The target was a bacterial oxidoreductase of the Gfo/Idh/MocA family.

Target sequence: MQIAPLTKSDHKDPMRIGLVGCGRVAEFGYLPAFRQAMGVKLAGVVDINQTRCKEVAPEVPAHESIHALINAGRIDALIISTPTRFHVADARCAAEAGLPALVEKPPGLNVGEASAVHALDPSPWIAFNRRFEPGIRKLKEKVPRDGDIHLRLELHYRKAAWKPFDMQDDALLDLGPHLIDLARWLTGSEILWARALSLQERRAEFEIGLERGNATISCSNNTPYRERFEVKCARGRMTGFYKCGGLLPGIVARFQPNRENPLVRPMVAQLEAFGRAVRGRLDGSPLATTADGLAVMSTIEAVRHSGAMGGVSRSVSSTKA

Starting minibinder sequence: GDPFKQTYRFYRANGEFVATIDAELDEDGNIEFYLEDDDPDGDFAVATYLVDRARELLIEVLQ

Predicted starting complex, target first:
Amino acid sequence: MQIAPLTKSDHKDPMRIGLVGCGRVAEFGYLPAFRQAMGVKLAGVVDINQTRCKEVAPEVPAHESIHALINAGRIDALIISTPTRFHVADARCAAEAGLPALVEKPPGLNVGEASAVHALDPSPWIAFNRRFEPGIRKLKEKVPRDGDIHLRLELHYRKAAWKPFDMQDDALLDLGPHLIDLARWLTGSEILWARALSLQERRAEFEIGLERGNATISCSNNTPYRERFEVKCARGRMTGFYKCGGLLPGIVARFQPNRENPLVRPMVAQLEAFGRAVRGRLDGSPLATTADGLAVMSTIEAVRHSGAMGGVSRSVSSTKA
Amino acid sequence: GDPFKQTYRFYRANGEFVATIDAELDEDGNIEFYLEDDDPDGDFAVATYLVDRARELLIEVLQ
Repeated sequence: MQIAPLTKSDHKDPMRIGLVGCGRVAEFGYLPAFRQAMGVKLAGVVDINQTRCKEVAPEVPAHESIHALINAGRIDALIISTPTRFHVADARCAAEAGLPALVEKPPGLNVGEASAVHALDPSPWIAFNRRFEPGIRKLKEKVPRDGDIHLRLELHYRKAAWKPFDMQDDALLDLGPHLIDLARWLTGSEILWARALSLQERRAEFEIGLERGNATISCSNNTPYRERFEVKCARGRMTGFYKCGGLLPGIVARFQPNRENPLVRPMVAQLEAFGRAVRGRLDGSPLATTADGLAVMSTIEAVRHSGAMGGVSRSVSSTKA
Repeated sequence: GDPFKQTYRFYRANGEFVATIDAELDEDGNIEFYLEDDDPDGDFAVATYLVDRARELLIEVLQ
């Protein structure tokens, strides 16, 4: 899968993006990403807390509501980065206005909401930004098209207290969407079943069955940052990508003086891909669709049900037509 | 070579090749590892051990 390159018209005429929601993802991810991304620009922001708009994006026009932003007539697309409970309503506003949208993960609180987002026309894309990590993209290139695949996927980070909002997503909902999406994306395979191994507020471990094999998934939001993506193919061959932070400060300062938030680089790539998609350039795009979002939420539902039933394997509904 | 990029090749005591790990420090200050294991008997537990060894070796080079 390849992303179409930017063109001369992308630079002269950037897509004007409205950002709905000025929380932590906006402040530490999207705003820095807009400063680097080619072919897009931030043209307006919305938050129910107007003080947040000024704090996060002081030089960008703030609007009272998503409708006010849309009615100003100065945007080509929306990014929806509000709390999860508002995702369906915000995505519906974009669709009713005929605007393309990128909706933050998860697409909704549950399968019903993810299905509602999937039914929208135009259908938005889902911000599974781990697809844009260069090491993960390199790993995907090495996964064979056929044969049994066995994955071990991990994502861990230390969640700081999120202010001004109280974000109460457990580890499964916080981190699971990325890992479940990667299991589907890396293998090109649908998920058939899931079973919980251990579900806790800050740590989740579960297994999923794929058409082509299986994946063991582990995540936590109370341990130091690390990622682990291992693929064991037929004949026992293995390939993997691993990432962690935390060299001693003196070592890092000596070699990498211009450190950035680790979210920014994948988000720049995602934002550039979104700009191309808004222009109708979809060939080879890695952007996740609402079908991907629905598959992820269906899997999470099966994992939760399995956990409530003592770890019994639970079927996952197919999202293929 | 480049202290920000190292390649480690691992062998069994009998000389049999096991795996290659490319290790690098990215521009954000994070450490990245890329494992290739051509051993048909590859094992997730072995992979974990090899990555931990590569991390130790990289830290030694950077000191």

All structures and binding outcomes described here were inferred by computation, and none was measured.

## Step 1: positions 30 and 38

When we introduced N to H at position 30 and D to R at position 38, predicted binding stayed about level. On the binder's third strand, H30 kept the packing of N30 against target K243 and C244 and also reached Y225 and P262. The loop swap at 38 gave up a salt bridge to target R237. The swaps may have offset each other or both mattered little, and neither was kept.

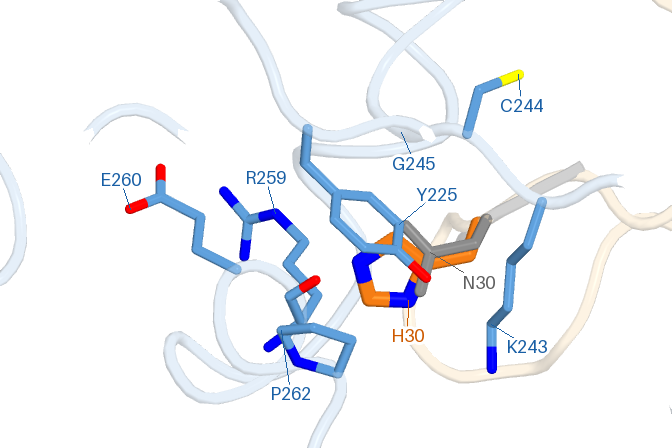
N to H at binder position 30, with the old side chain in gray, the new in orange, and target residues including Y225, K243, C244 and P262 in blue. The close-ups each come from a single predicted structure, whose polar contacts are dashed; the discussion ignores those that don't recur across predictions.

## Step 2: position 36

A charge reversal on the binder's third strand, E to R at position 36, left modelled binding much as it was. E36 had formed a salt bridge with target K142 and a hydrogen bond with T239, whereas R36 found no lasting partner. Those polar contacts appeared dispensable, and the starting design remained the running best.

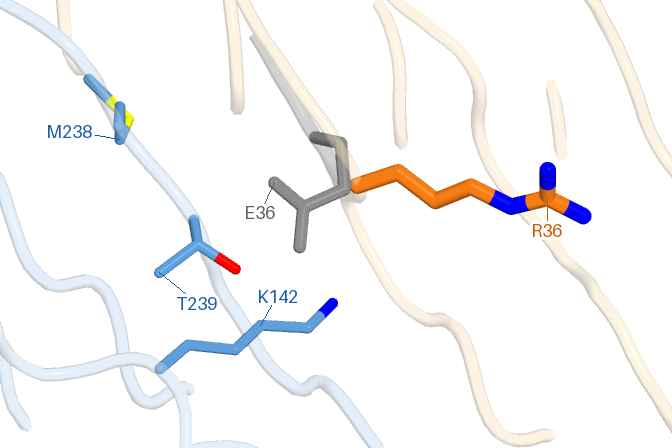
E to R at binder position 36, beside target K142, M238 and T239.

## Step 3: position 34

In the prediction, Y to F at position 34 made binding stronger. On the third strand, the tyrosine had rested against target G135, K138 and F241. The phenylalanine kept the last two and added L139, K142 and T239, although neighbouring binder residues L35 and E36 lost some contacts. Removing the hydroxyl probably let the ring settle better among nonpolar groups, including the lysines' hydrocarbon stems. F34 was carried forward.

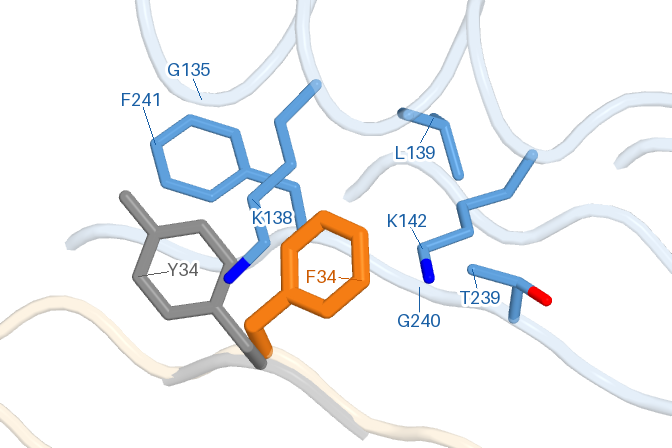
Y to F at binder position 34, with target G135, K138, L139, K142, T239 and F241.

## Step 4: position 27

The binder was modified by E to V at position 27, and its predicted affinity held steady. This loop residue exchanged a salt bridge with target R265 for a backbone hydrogen bond to Q256, suggesting that its negative charge was not essential. The swap was not retained.

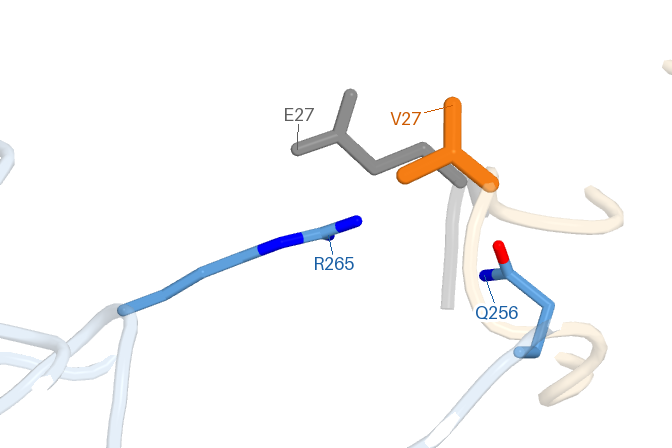
E to V at binder position 27, near target Q256 and R265.

## Step 5: position 62

When we introduced L to W at position 62, computed binding was about the same. At the end of the binder's helix, leucine had only grazed target L248 and I251. Tryptophan lay against target L247, and binder G29 gained a backbone hydrogen bond with target G246. The extra contact brought no evident benefit, so L62 stayed.

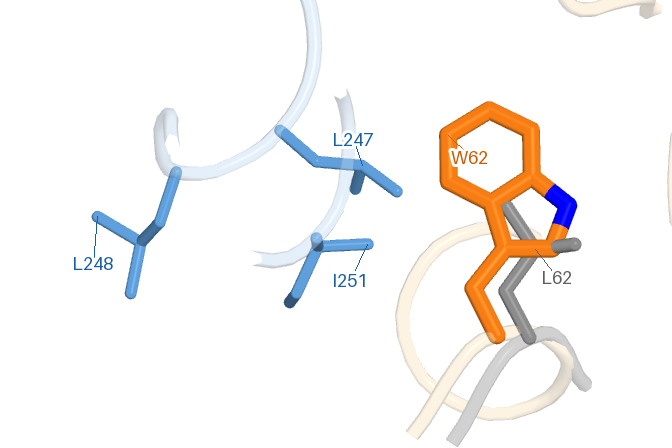
L to W at binder position 62, with target L247, L248 and I251.

## Step 6: positions 4 and 28

Two loop swaps in the binder, F to R at position 4 and D to Y at position 28, greatly strengthened predicted binding. R4 packed against target F255, as F4 had. Where D28 had made only glancing contact, Y28 lay along target E260, N261, P262 and R265 and hydrogen bonded to the backbone of R265. Binder P3 and L25 also gained contact with target F255.

Replacing an acid near target E260 with a broad ring plausibly helped, but neither swap was tested alone, so the gain belonged to the pair. Both entered the running best.

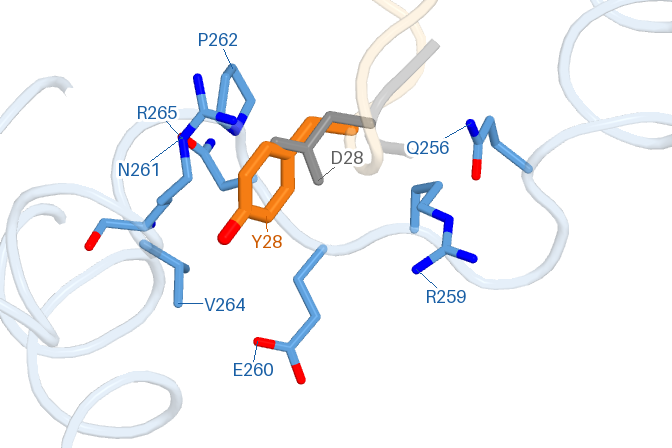
D to Y at binder position 28, alongside target E260, N261, P262 and R265.

## Step 7: position 33

In the prediction, F to Q at position 33 made binding much weaker. Both residues, midway along the third strand, paired backbones with target Y242 and packed against it. However, the binder shifted, and its P3 and R4 left target F255 while its L25 left target L247. The local contacts did not explain the loss, though a flexible polar amide may have supported the binder's position less well than an aromatic ring. F33 was retained.

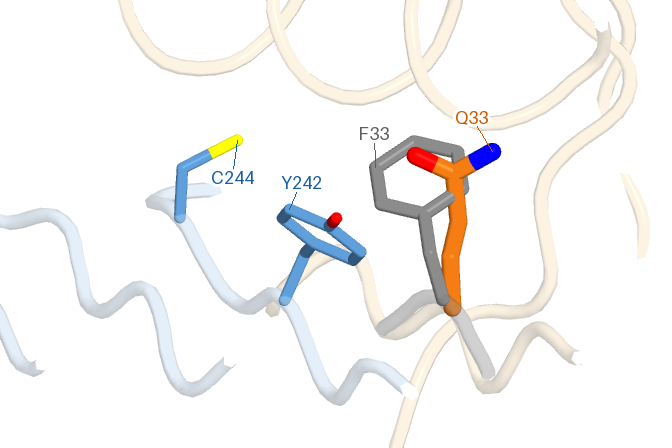
F to Q at binder position 33, next to target Y242 and C244.

## Step 8: position 4

The binder was altered by R to W at position 4, and its modelled affinity fell. Tryptophan still met target F255, but binder P3 lost its contact there, and binder L25 lost its packing and backbone hydrogen bond with target Q256. The bulky indole may have displaced its neighbours from this patch. R4 stayed in the running best.

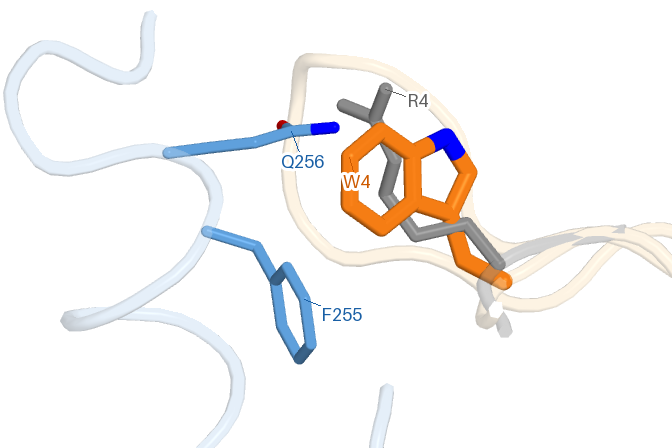
R to W at binder position 4, with target F255 and Q256.

## Step 9: position 25

When we introduced L to H at position 25, predicted binding became far looser. From the second strand, leucine had packed against target L247, F255 and Q256, whereas histidine merely brushed G246 and L247. The binder moved, its P3 and R4 came off target F255, and its D26 lost a salt bridge to target K243. The more polar ring seemed a poor match for this largely hydrophobic surface, and L25 was kept.

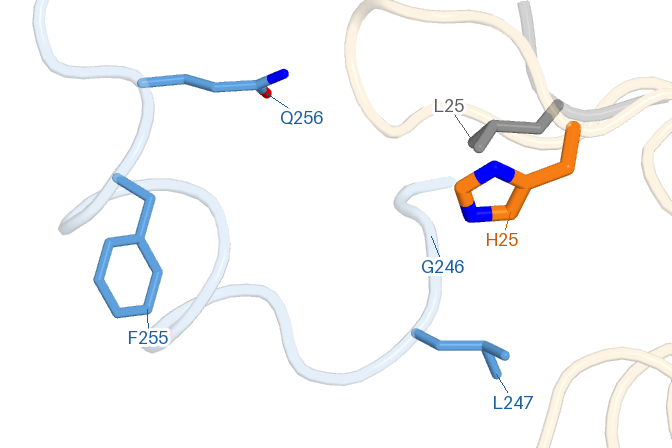
L to H at binder position 25, among target G246, L247, F255 and Q256.

## Step 10: position 48

An added charge in the binder's helix, T to R at position 48, left computed binding essentially unchanged. Threonine had hydrogen bonded to target R152 and R228. Arginine formed salt bridges with target E154 and E230 but sat close to those same two arginines. Attraction and repulsion may have cancelled, and the swap was set aside.

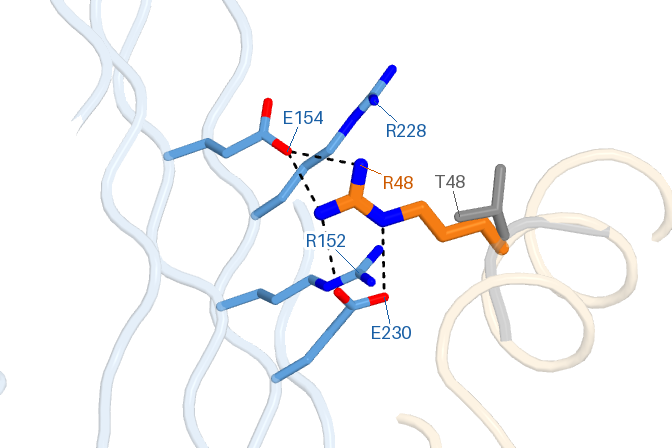
T to R at binder position 48, facing target R152, E154, R228 and E230.

## Step 11: positions 27 and 63

In the prediction, E to D at position 27 together with Q to R at position 63 made little difference to binding. The shorter acid lost its salt bridge and packing with target R265, consistent with the tolerance for valine in step 4. At the binder's C terminus, glutamine and arginine alike only skimmed target I251 and R254. Neither swap was adopted.

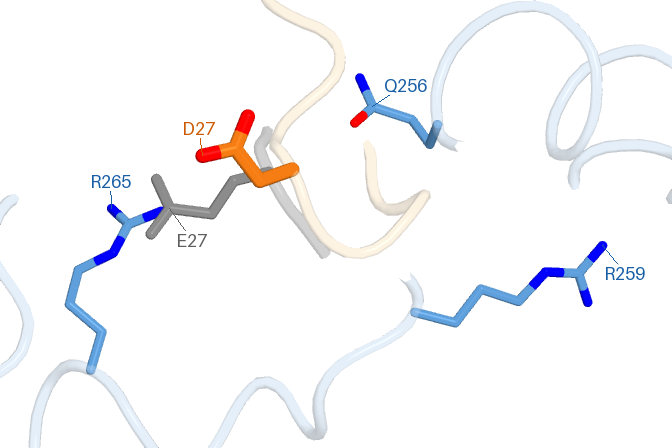
E to D at binder position 27, near target Q256, R259 and R265.

## Step 12: position 34

The binder was modified by F to I at position 34, and its predicted affinity dropped. Phenylalanine had contacted target K138, L139, K142, T239 and F241, while isoleucine scarcely reached G240 and F241. Taken with step 3, this suggested that hydrophobicity alone was insufficient and that the site preferred the reach of a nonpolar ring. F34 remained.

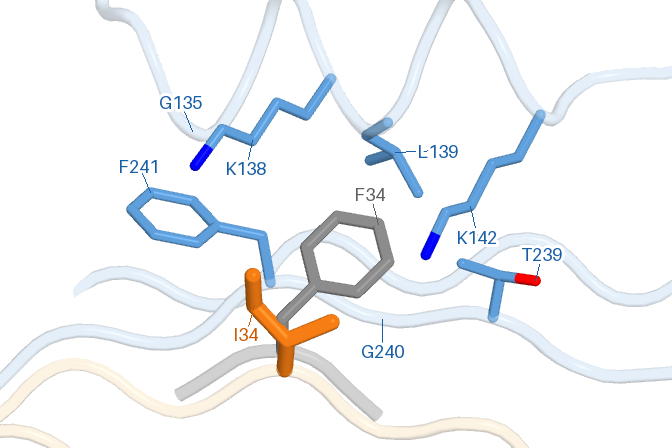
F to I at binder position 34, with target K138, L139, K142, T239, G240 and F241.

## Step 13: position 42

When we introduced G to V at position 42, modelled binding tightened. In the loop before the binder's helix, valine preserved glycine's backbone hydrogen bond to target K232 and added packing against M238. Binder D37 and P40 gained hydrogen bonds to target M238 and K232, respectively, and binder Q63 gained contact with target I251. Valine probably covered nonpolar surface and may also have stiffened the loop. V42 joined the running best.

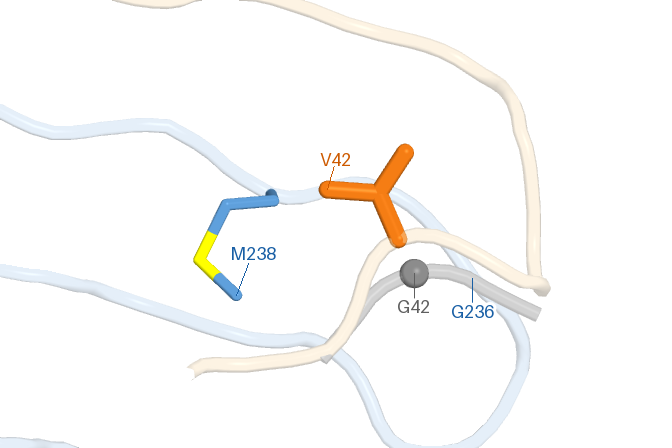
G to V at binder position 42, beside target G236 and M238.

## Step 14: position 30

An amide-to-acid swap in the binder, N to D at position 30, weakened predicted binding. Asparagine had packed against target Y225, K243 and C244, and aspartate kept only Y225. Histidine had preserved the K243 and C244 contacts in the paired swap of step 1, so the cost may have come from partly burying a negative charge, despite the nearby lysine. N30 was kept.

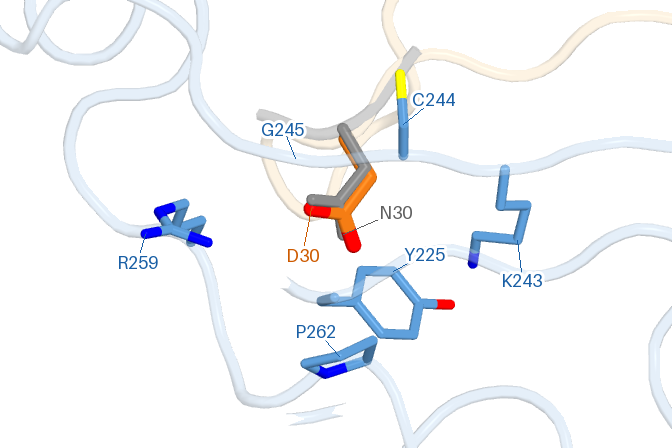
N to D at binder position 30, with target Y225, K243 and C244.

## Step 15: position 55

In the prediction, R to Q at position 55 made binding weaker. This helix residue had only marginal contact with target C244, G245 and G246 as arginine, and with C244 as glutamine. Binder V42 also lost its packing against target M238, but the contacts at position 55 itself offered no clear explanation. R55 stayed.

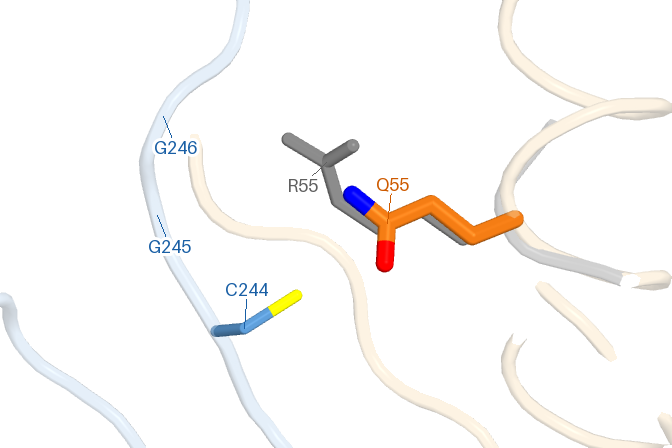
R to Q at binder position 55, near target C244, G245 and G246.

## Step 16: position 37

The binder was altered by D to S at position 37, and its computed affinity rose. At the end of the third strand, serine kept the backbone pairing with target M238 but lost aspartate's additional hydrogen bond and packing there. The contacts therefore did not account for the gain, although a small neutral residue may have been easier to accommodate. S37 was carried forward.

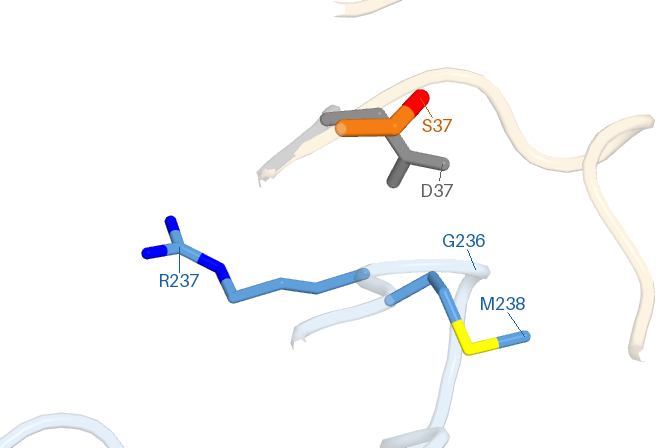
D to S at binder position 37, next to target G236, R237 and M238.

## Final design

The best design overall ranked far above the start in predicted binding. It combined F to R at position 4, D to Y at position 28, Y to F at position 34, D to S at position 37 and G to V at position 42.

Final sequence: GDPRKQTYRFYRANGEFVATIDAELDEYGNIEFFLESDDPDVDFAVATYLVDRARELLIEVLQ

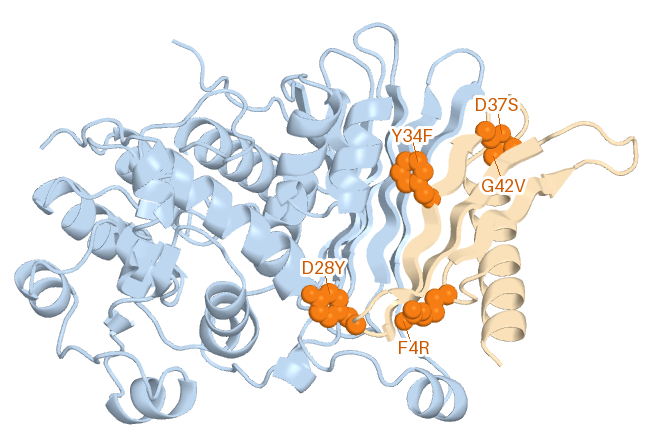
The whole final complex, with the target in pale blue, the binder in pale orange and the side chains that differ from the start as orange spheres.

## What the predictions favored

The predictions favored a binder strand laid along a target strand, with the backbones of binder I31, F33, L35 and S37 paired to target C244, Y242, G240 and M238. On that binder strand, they preferred phenylalanine at 33 and 34, a neutral amide over an acid at 30, and serine over aspartate at 37.

At one end of the strand, the favored binder set a hydrophobic L25 against target L247 and F255, supported by the combination of R4 and Y28. At the other, binder V42 covered target M238 alongside F44, which made broad contact but was never varied.

The predictions most strongly disfavored the polar replacements tried at binder positions 25 and 33. They also argued against isoleucine at 34, tryptophan at 4, aspartate at 30 and glutamine at 55. Removing salt bridges at 27 or 36, or adding them at 48, changed little, so well-fitted packing around the paired strand appeared to matter more to modelled binding than extra charge pairs.